The chemical problem at this site on a PqqD family protein from Bacilli was to satisfy two kinds of surface at once. An exposed strand offered backbone hydrogen bonds and aromatic side chains, while a neighbouring helix placed acidic groups beside hydrophobic ones. The binder was a nanobody of 122 residues, numbered here sequentially along the chain, as is the target. All structures and effects came from computation, and none was measured in an experiment.

Target sequence: MVRKVKRELKIINQDDGAMVLDKSRGIYFQVNAAGVIMLEGLSRGMTMDELVKKLENTFSIDYAQAKTDVNEFIDLLKEMELA

Starting nanobody: QVQLVESGGGLVQAGGSLRLSCAASGSIFSIRSMGWYRQAPGKQRELVAVISSVGVREYADSVEGRSTISSDNAKNTVYLQLSSLKPEDTAVYYCNAEVRLSPDSKDTTNYWGQGTQVTVSS

In the starting model, the nanobody's CDR2 loop paired with the target strand around Y28 and Q30 and reached across to the helix. The binder's R32 in CDR1 and R100 in CDR3 met that helix's acidic side chains. Each round was compared with the baseline, the best design up to that point.

## Round 1: Position 57

The first change was R to H at position 57 in CDR2, where the arginine's backbone had hydrogen-bonded to that of the target's Q30. It was expected to hurt binding severely. No reliable pose emerged, and the starting design stayed the baseline. Histidine has the same backbone groups, so the original contact did not explain the loss.

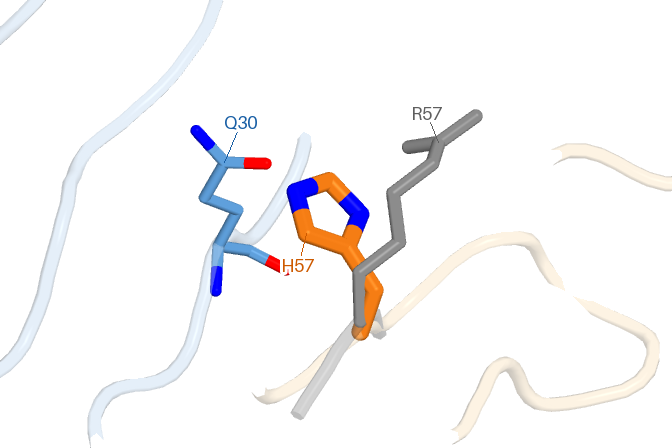
R to H at position 57 near the target's Q30, overlaid on the earlier pose, with the old side chain gray, the new one orange and target residues blue. Throughout, dashed lines are the polar contacts of just the one model drawn; a bond that most other predictions lack is treated as absent in the text.

## Round 2: Position 32

R to K at position 32 replaced an arginine that had formed salt bridges with the target's E72 and E79. This was expected to hurt, and the variant, which could not be placed with confidence, was dropped. Charge alone seemed insufficient: arginine's broad guanidinium group can probably span two carboxylates better than lysine's single amino group.

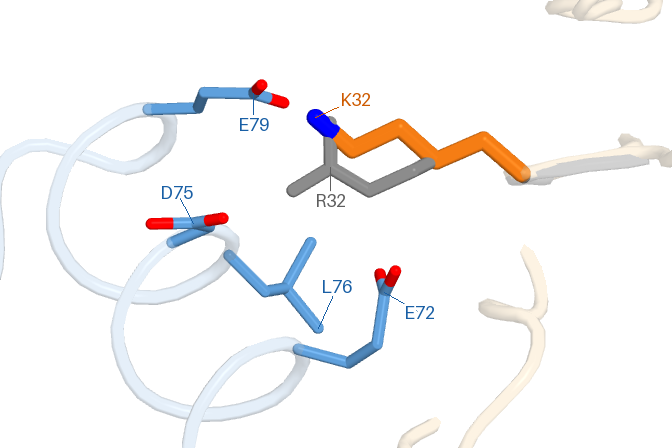
R to K at position 32, overlaid on the earlier pose, with the target's E72, D75, L76 and E79.

## Round 3: Positions 53, 59 and 98

This round combined S to K at position 53, Y to Q at position 59 and E to L at position 98. The serine had grazed the target's E72, the tyrosine had paired with Y28's backbone and rested against Y28 and Q30, and the glutamate had sat near the like-charged E79.

Together they were expected to hurt badly and were discarded. Losing the aromatic ring may have mattered, but no dependable pose was found and the changes could not be separated.

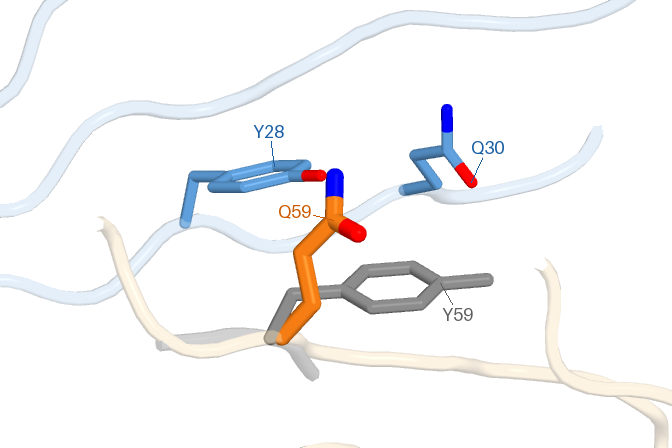
Y to Q at position 59, overlaid on the earlier pose, with the target's Y28 and Q30.

## Round 4: Positions 32, 57 and 58

R to N at position 32 came with R to L at position 57 and E to M at position 58. The arginines had engaged the target's acidic pair and Q30 backbone, respectively, and the glutamate had lain against I27 and F29.

The set was expected to hurt, leaving the baseline in place. Its pose was uncertain. Given round 2, the lost salt bridges were a plausible cause.

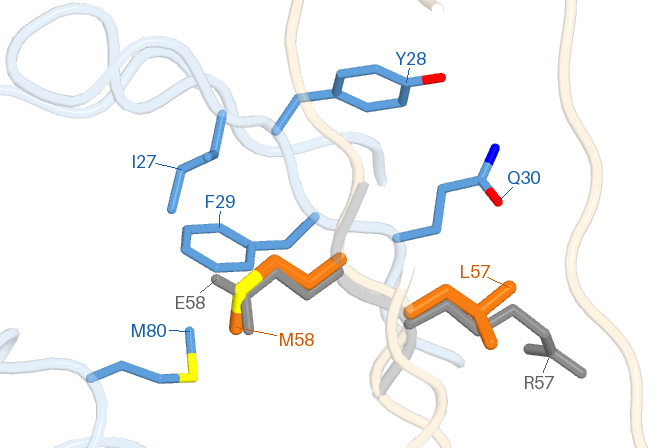
R to L at position 57 and E to M at position 58, with the target's I27, Y28, F29, Q30 and M80.

## Round 5: Positions 55 and 59

The changes were G to E at position 55, which had only brushed the target's Q30, and Y to F at position 59, which had contacted Y28 and Q30. The pair was expected to help and became the baseline.

The binder's F59 kept the tyrosine's packing and backbone bond, suggesting that the hydroxyl was dispensable. Its E55 lightly touched the target's Q30, V31 and N32. These small differences did not clearly explain the gain.

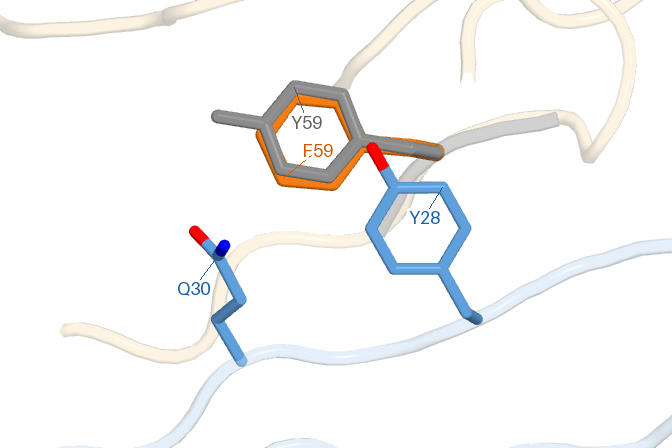
Y to F at position 59, with the target's Y28 and Q30.

## Round 6: Positions 56 and 98

V to M at position 56 altered a residue nestled against the target's V31, F73 and L76, while E to Y at position 98 removed the negative charge near E79. These changes were expected to hurt and were not kept.

The methionine traded the target's L76 for M80, and the tyrosine leaned on E79. However, the binder's R32 and R100 both lost their salt bridges to the target's E72, and its V54 left F73. The larger side chains may have nudged the binder off the helix.

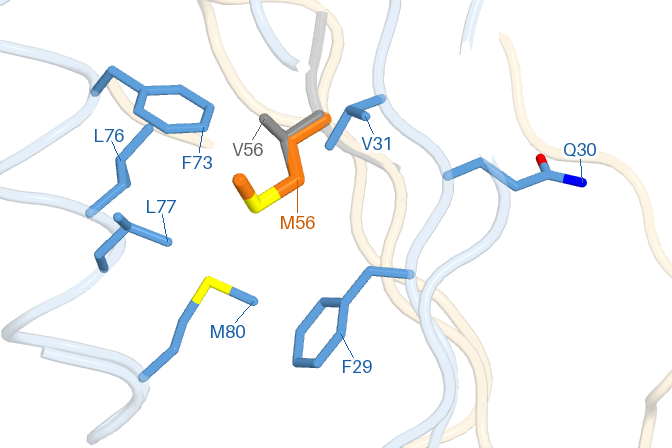
V to M at position 56, with the target's F29, Q30, V31, F73, L76, L77 and M80.

## Round 7: Positions 52, 57 and 58

S to W at position 52 accompanied R to L at position 57 and E to M at position 58. The serine had scarcely reached the target's L76, the arginine had bonded to Q30's backbone, and the glutamate had touched I27 and F29. The trio was expected to help, and all three entered the baseline.

The tryptophan covered the target's L76 and M80, the methionine met F29 and M80, and the leucine preserved the backbone bond. The binder's E55 gained a hydrogen bond to the target's N32, although its V54 lost contact with F73. Fuller burial of the hydrophobic patch probably contributed. Two of these changes had also appeared in round 4, showing how a combination can obscure the worth of its parts.

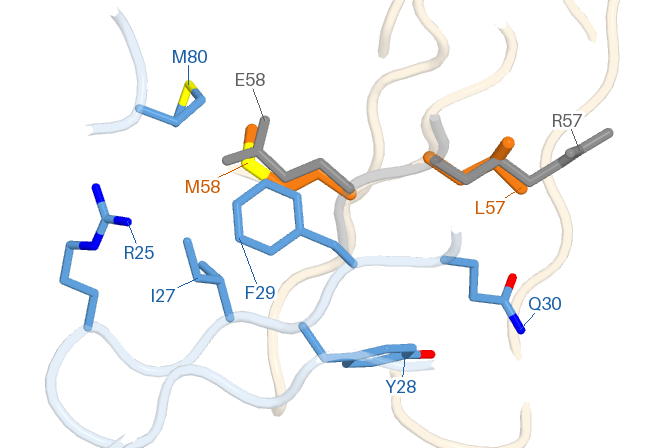
R to L at position 57 and E to M at position 58, with the target's R25, I27, Y28, F29, Q30 and M80.

## Round 8: Positions 52, 55 and 59

The changes were W to S at position 52, E to D at position 55 and F to Y at position 59. The old residues had contacted, in turn, the target's L76 and M80, its N32, and its Y28 and Q30. This combination was expected to hurt, so the baseline stood.

Serine no longer reached the target's M80, aspartate lost the hydrogen bond to N32, and tyrosine held only Y28. The binder's V54 regained F73, apparently too little to compensate.

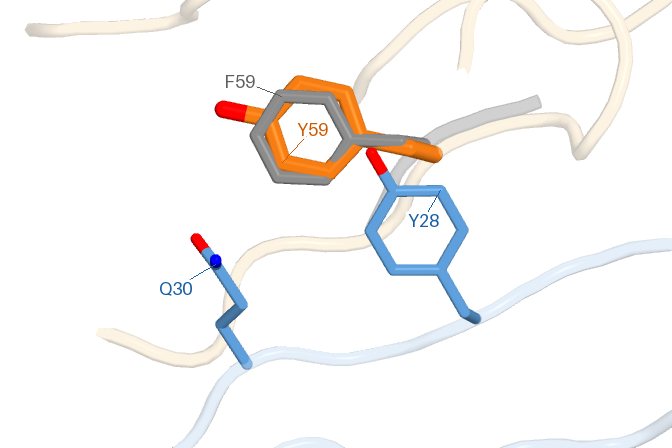
F to Y at position 59, with the target's Y28 and Q30.

## Round 9: Positions 55, 57 and 59

E to D at position 55 was joined by L to T at position 57 and F to L at position 59. These residues had bonded to the target's N32, Q30 and Y28, respectively, with the phenylalanine also packing against Y28 and Q30.

The variant was expected to hurt greatly and was set aside. All those hydrogen bonds survived, and threonine added another to the target's Q30, but leucine did not pack against Y28. The missing aromatic contact was a likely contributor.

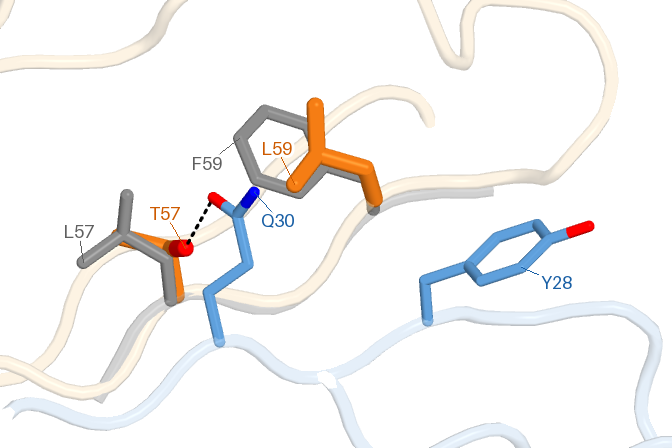
L to T at position 57 and F to L at position 59, with the target's Y28 and Q30.

## Round 10: Positions 32, 52 and 57

This round made R to T at position 32, W to A at position 52 and L to V at position 57. In this baseline, the arginine had bridged to the target's E79, the tryptophan had covered L76 and M80, and the leucine had paired with Q30.

The changes were expected to hurt heavily and went no further. No convincing pose remained, perhaps because a salt bridge and a large hydrophobic contact were removed together.

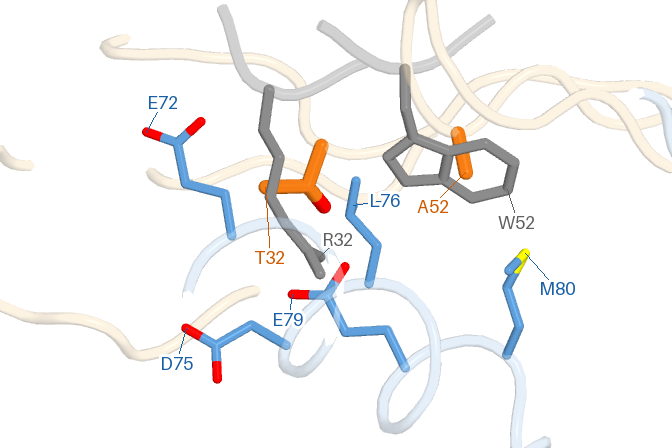
R to T at position 32 and W to A at position 52, with the target's E72, D75, L76, E79 and M80.

## Round 11: Position 54

V to I at position 54 added one carbon to a side chain resting against the target's E72. The change was expected to help and was carried forward. Isoleucine touched both E72 and F73 on the target, while the binder's F59 lost its packing with Q30. The extra reach probably gave a snugger fit against the helix.

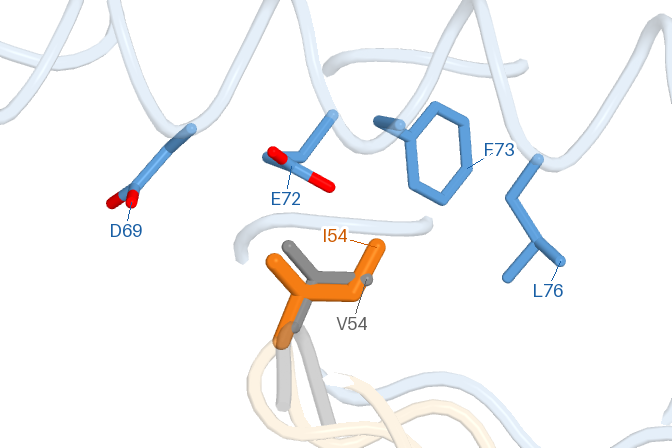
V to I at position 54, with the target's D69, E72, F73 and L76.

## Round 12: Positions 54, 56 and 57

I to D at position 54, V to E at position 56 and L to H at position 57 came together. The first two residues had covered the target's E72, F73, V31 and L76 between them, and the third had bonded to Q30.

They were expected to hurt sharply and were rejected. The binder adopted a different pose, with aspartate forming a salt bridge to the target's K23, glutamate lying against the same lysine and histidine making no lasting contact. Burying two carboxylates on a hydrophobic patch beside an acidic residue was probably too costly.

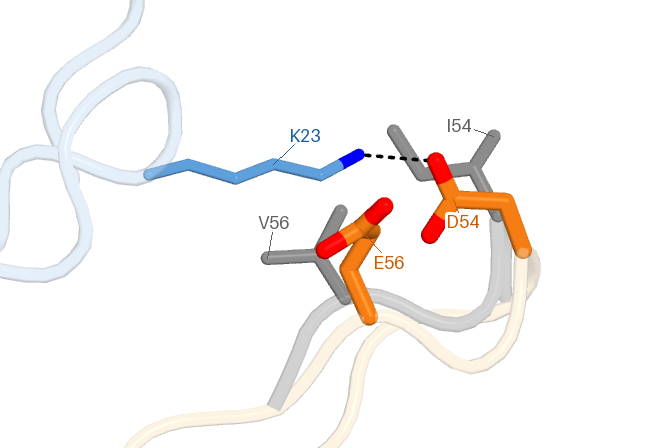
I to D at position 54 and V to E at position 56, with the target's K23 and the old binder overlaid on the new pose.

## Round 13: Position 106

K to N at position 106 altered a CDR3 residue with no persistent target contact. It was expected to make little difference, and the baseline kept its lysine. Asparagine made no lasting contact either, consistent with a position outside the interface.

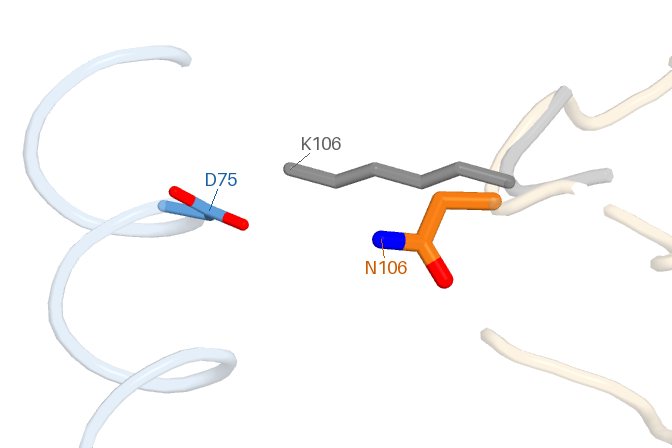
K to N at position 106, with the target's D75.

## Round 14: Positions 52, 54 and 98

W to S at position 52 and I to V at position 54 shrank residues that had covered the target's L76 and M80, and E72 and F73, respectively. E to Q at position 98 neutralised the charge near E79. The set was expected to hurt considerably and was not adopted.

Serine only skimmed the target's L76, valine kept both contacts, and glutamine grazed E79. The binder's R32 also met the target's D75. Any relief of repulsion seemed outweighed by reduced hydrophobic burial.

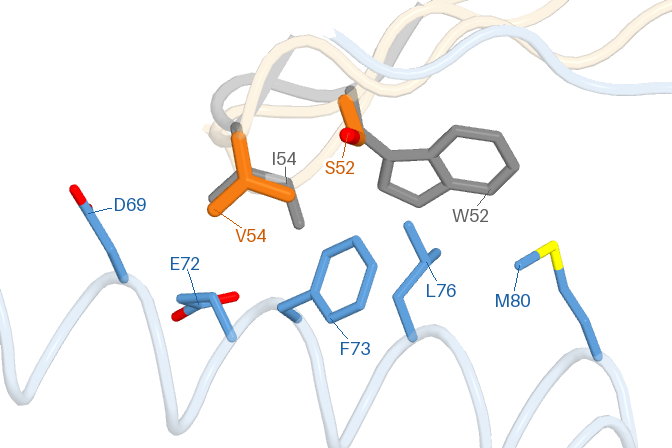
W to S at position 52 and I to V at position 54, with the target's D69, E72, F73, L76 and M80.

## Round 15: Positions 52 and 59

W to S at position 52 was paired with F to Y at position 59. The tryptophan had lain over the target's L76 and M80, and the phenylalanine against Y28.

This pair was expected to hurt markedly, and the baseline held. Tyrosine retained the packing and backbone bond with the target's Y28, whereas serine hardly touched L76. That pointed toward the missing tryptophan, although it was never changed alone.

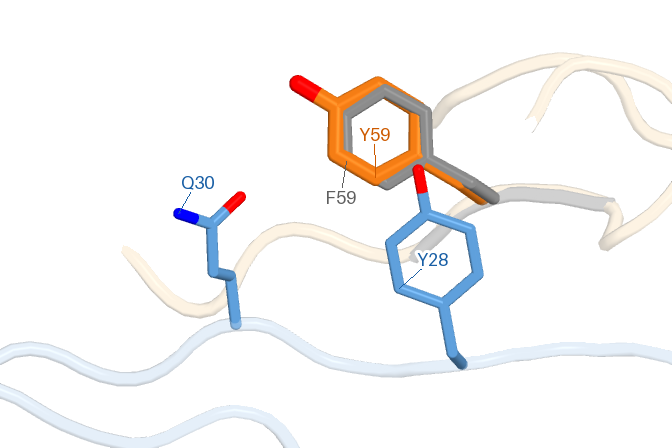
F to Y at position 59, with the target's Y28 and Q30.

## Round 16: Positions 32, 54 and 59

The changes were R to K at position 32, I to L at position 54 and F to W at position 59. The arginine had bridged the target's E72 and E79, the isoleucine had touched E72 and F73, and the phenylalanine had contacted Y28. They were expected to hurt substantially and were dropped.

Packing spread: leucine added the target's D69, tryptophan added M19, F29 and Q30, and the binder's M58 and D61 reached I27 and Y28, respectively. Yet lysine bridged only to the target's E79, and the binder's R100 lost E72. Wider contact apparently could not replace those salt bridges.

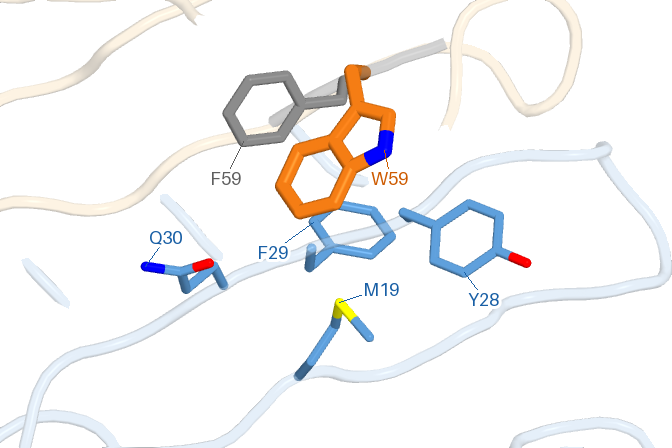
F to W at position 59, with the target's M19, Y28, F29 and Q30.

## Round 17: Positions 32 and 54

R to Y at position 32 and I to N at position 54 replaced the residues that had engaged the target's acidic pair and its E72 and F73, respectively. The two were expected to hurt severely and were discarded. No pose could be assigned reliably, plausibly because both charge pairing and nonpolar packing on the helix had been removed.

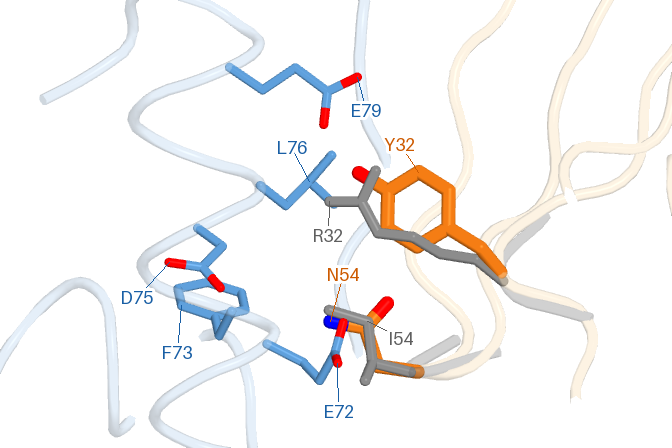
R to Y at position 32 and I to N at position 54, overlaid on the earlier pose, with the target's E72, F73, D75, L76 and E79.

## Round 18: Position 54

I to A at position 54 trimmed the side chain lying against the target's E72 and F73. On its own, this was expected to hurt greatly, and isoleucine stayed.

Alanine made no stable contact. The binder's R32 and R100 lost the target's E72, and its M58 left M80. New contacts, from the binder's V56 to M80 and from its M58 and D61 to I27, suggested a shift in seating. Isoleucine may therefore have helped position the neighbouring salt bridges.

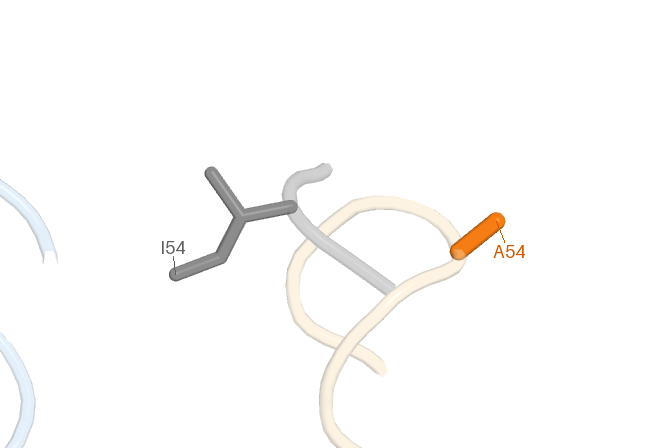
I to A at position 54, with the old binder overlaid on the new pose.

## What the target favored

The best design came from round 11 and carried the changes of rounds 5, 7 and 11. It had a confidently modelled interface and was predicted to bind far better than the starting nanobody.

Final nanobody: QVQLVESGGGLVQAGGSLRLSCAASGSIFSIRSMGWYRQAPGKQRELVAVIWSIEVLMFADSVEGRSTISSDNAKNTVYLQLSSLKPEDTAVYYCNAEVRLSPDSKDTTNYWGQGTQVTVSS

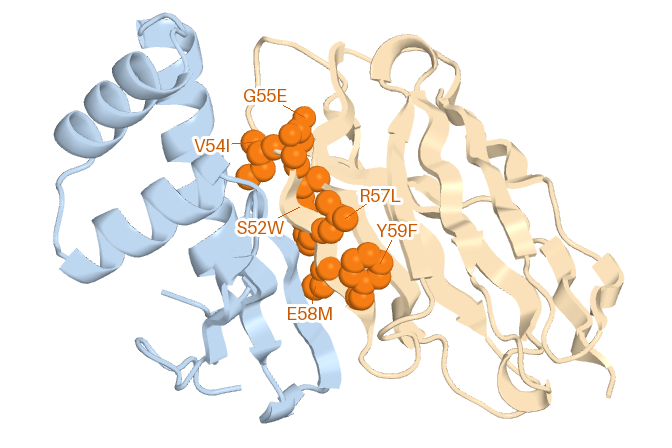
The whole final complex, with the target pale blue, the binder pale orange and side chains that differ from the start as orange spheres.

Along the target strand, the predictions favored backbone pairing of the binder's L57, F59 and D61 with Q30, Y28 and G26, respectively. An aromatic ring at position 59, along with the framework's E64, lay against the target's Y28, and the binder's E55 hydrogen-bonded to N32.

Over the hydrophobic patch formed by the target's F29, V31, F73, L76 and M80, they favored nonpolar side chains of fitting size: W52, I54, V56 and M58 on the binder. The target's E72 and E79 called for arginine at binder position 32, with R100 also meeting E72. Single changes supported R32 and I54 directly, while the other preferences rested on combinations and modelled contacts.

The predictions disfavored replacing the binder's R32, even with lysine, shrinking positions 52 or 54, placing acids at 54 and 56, and putting histidine at 57. Added packing did not pay in variants that lost both salt bridges to the target's E72.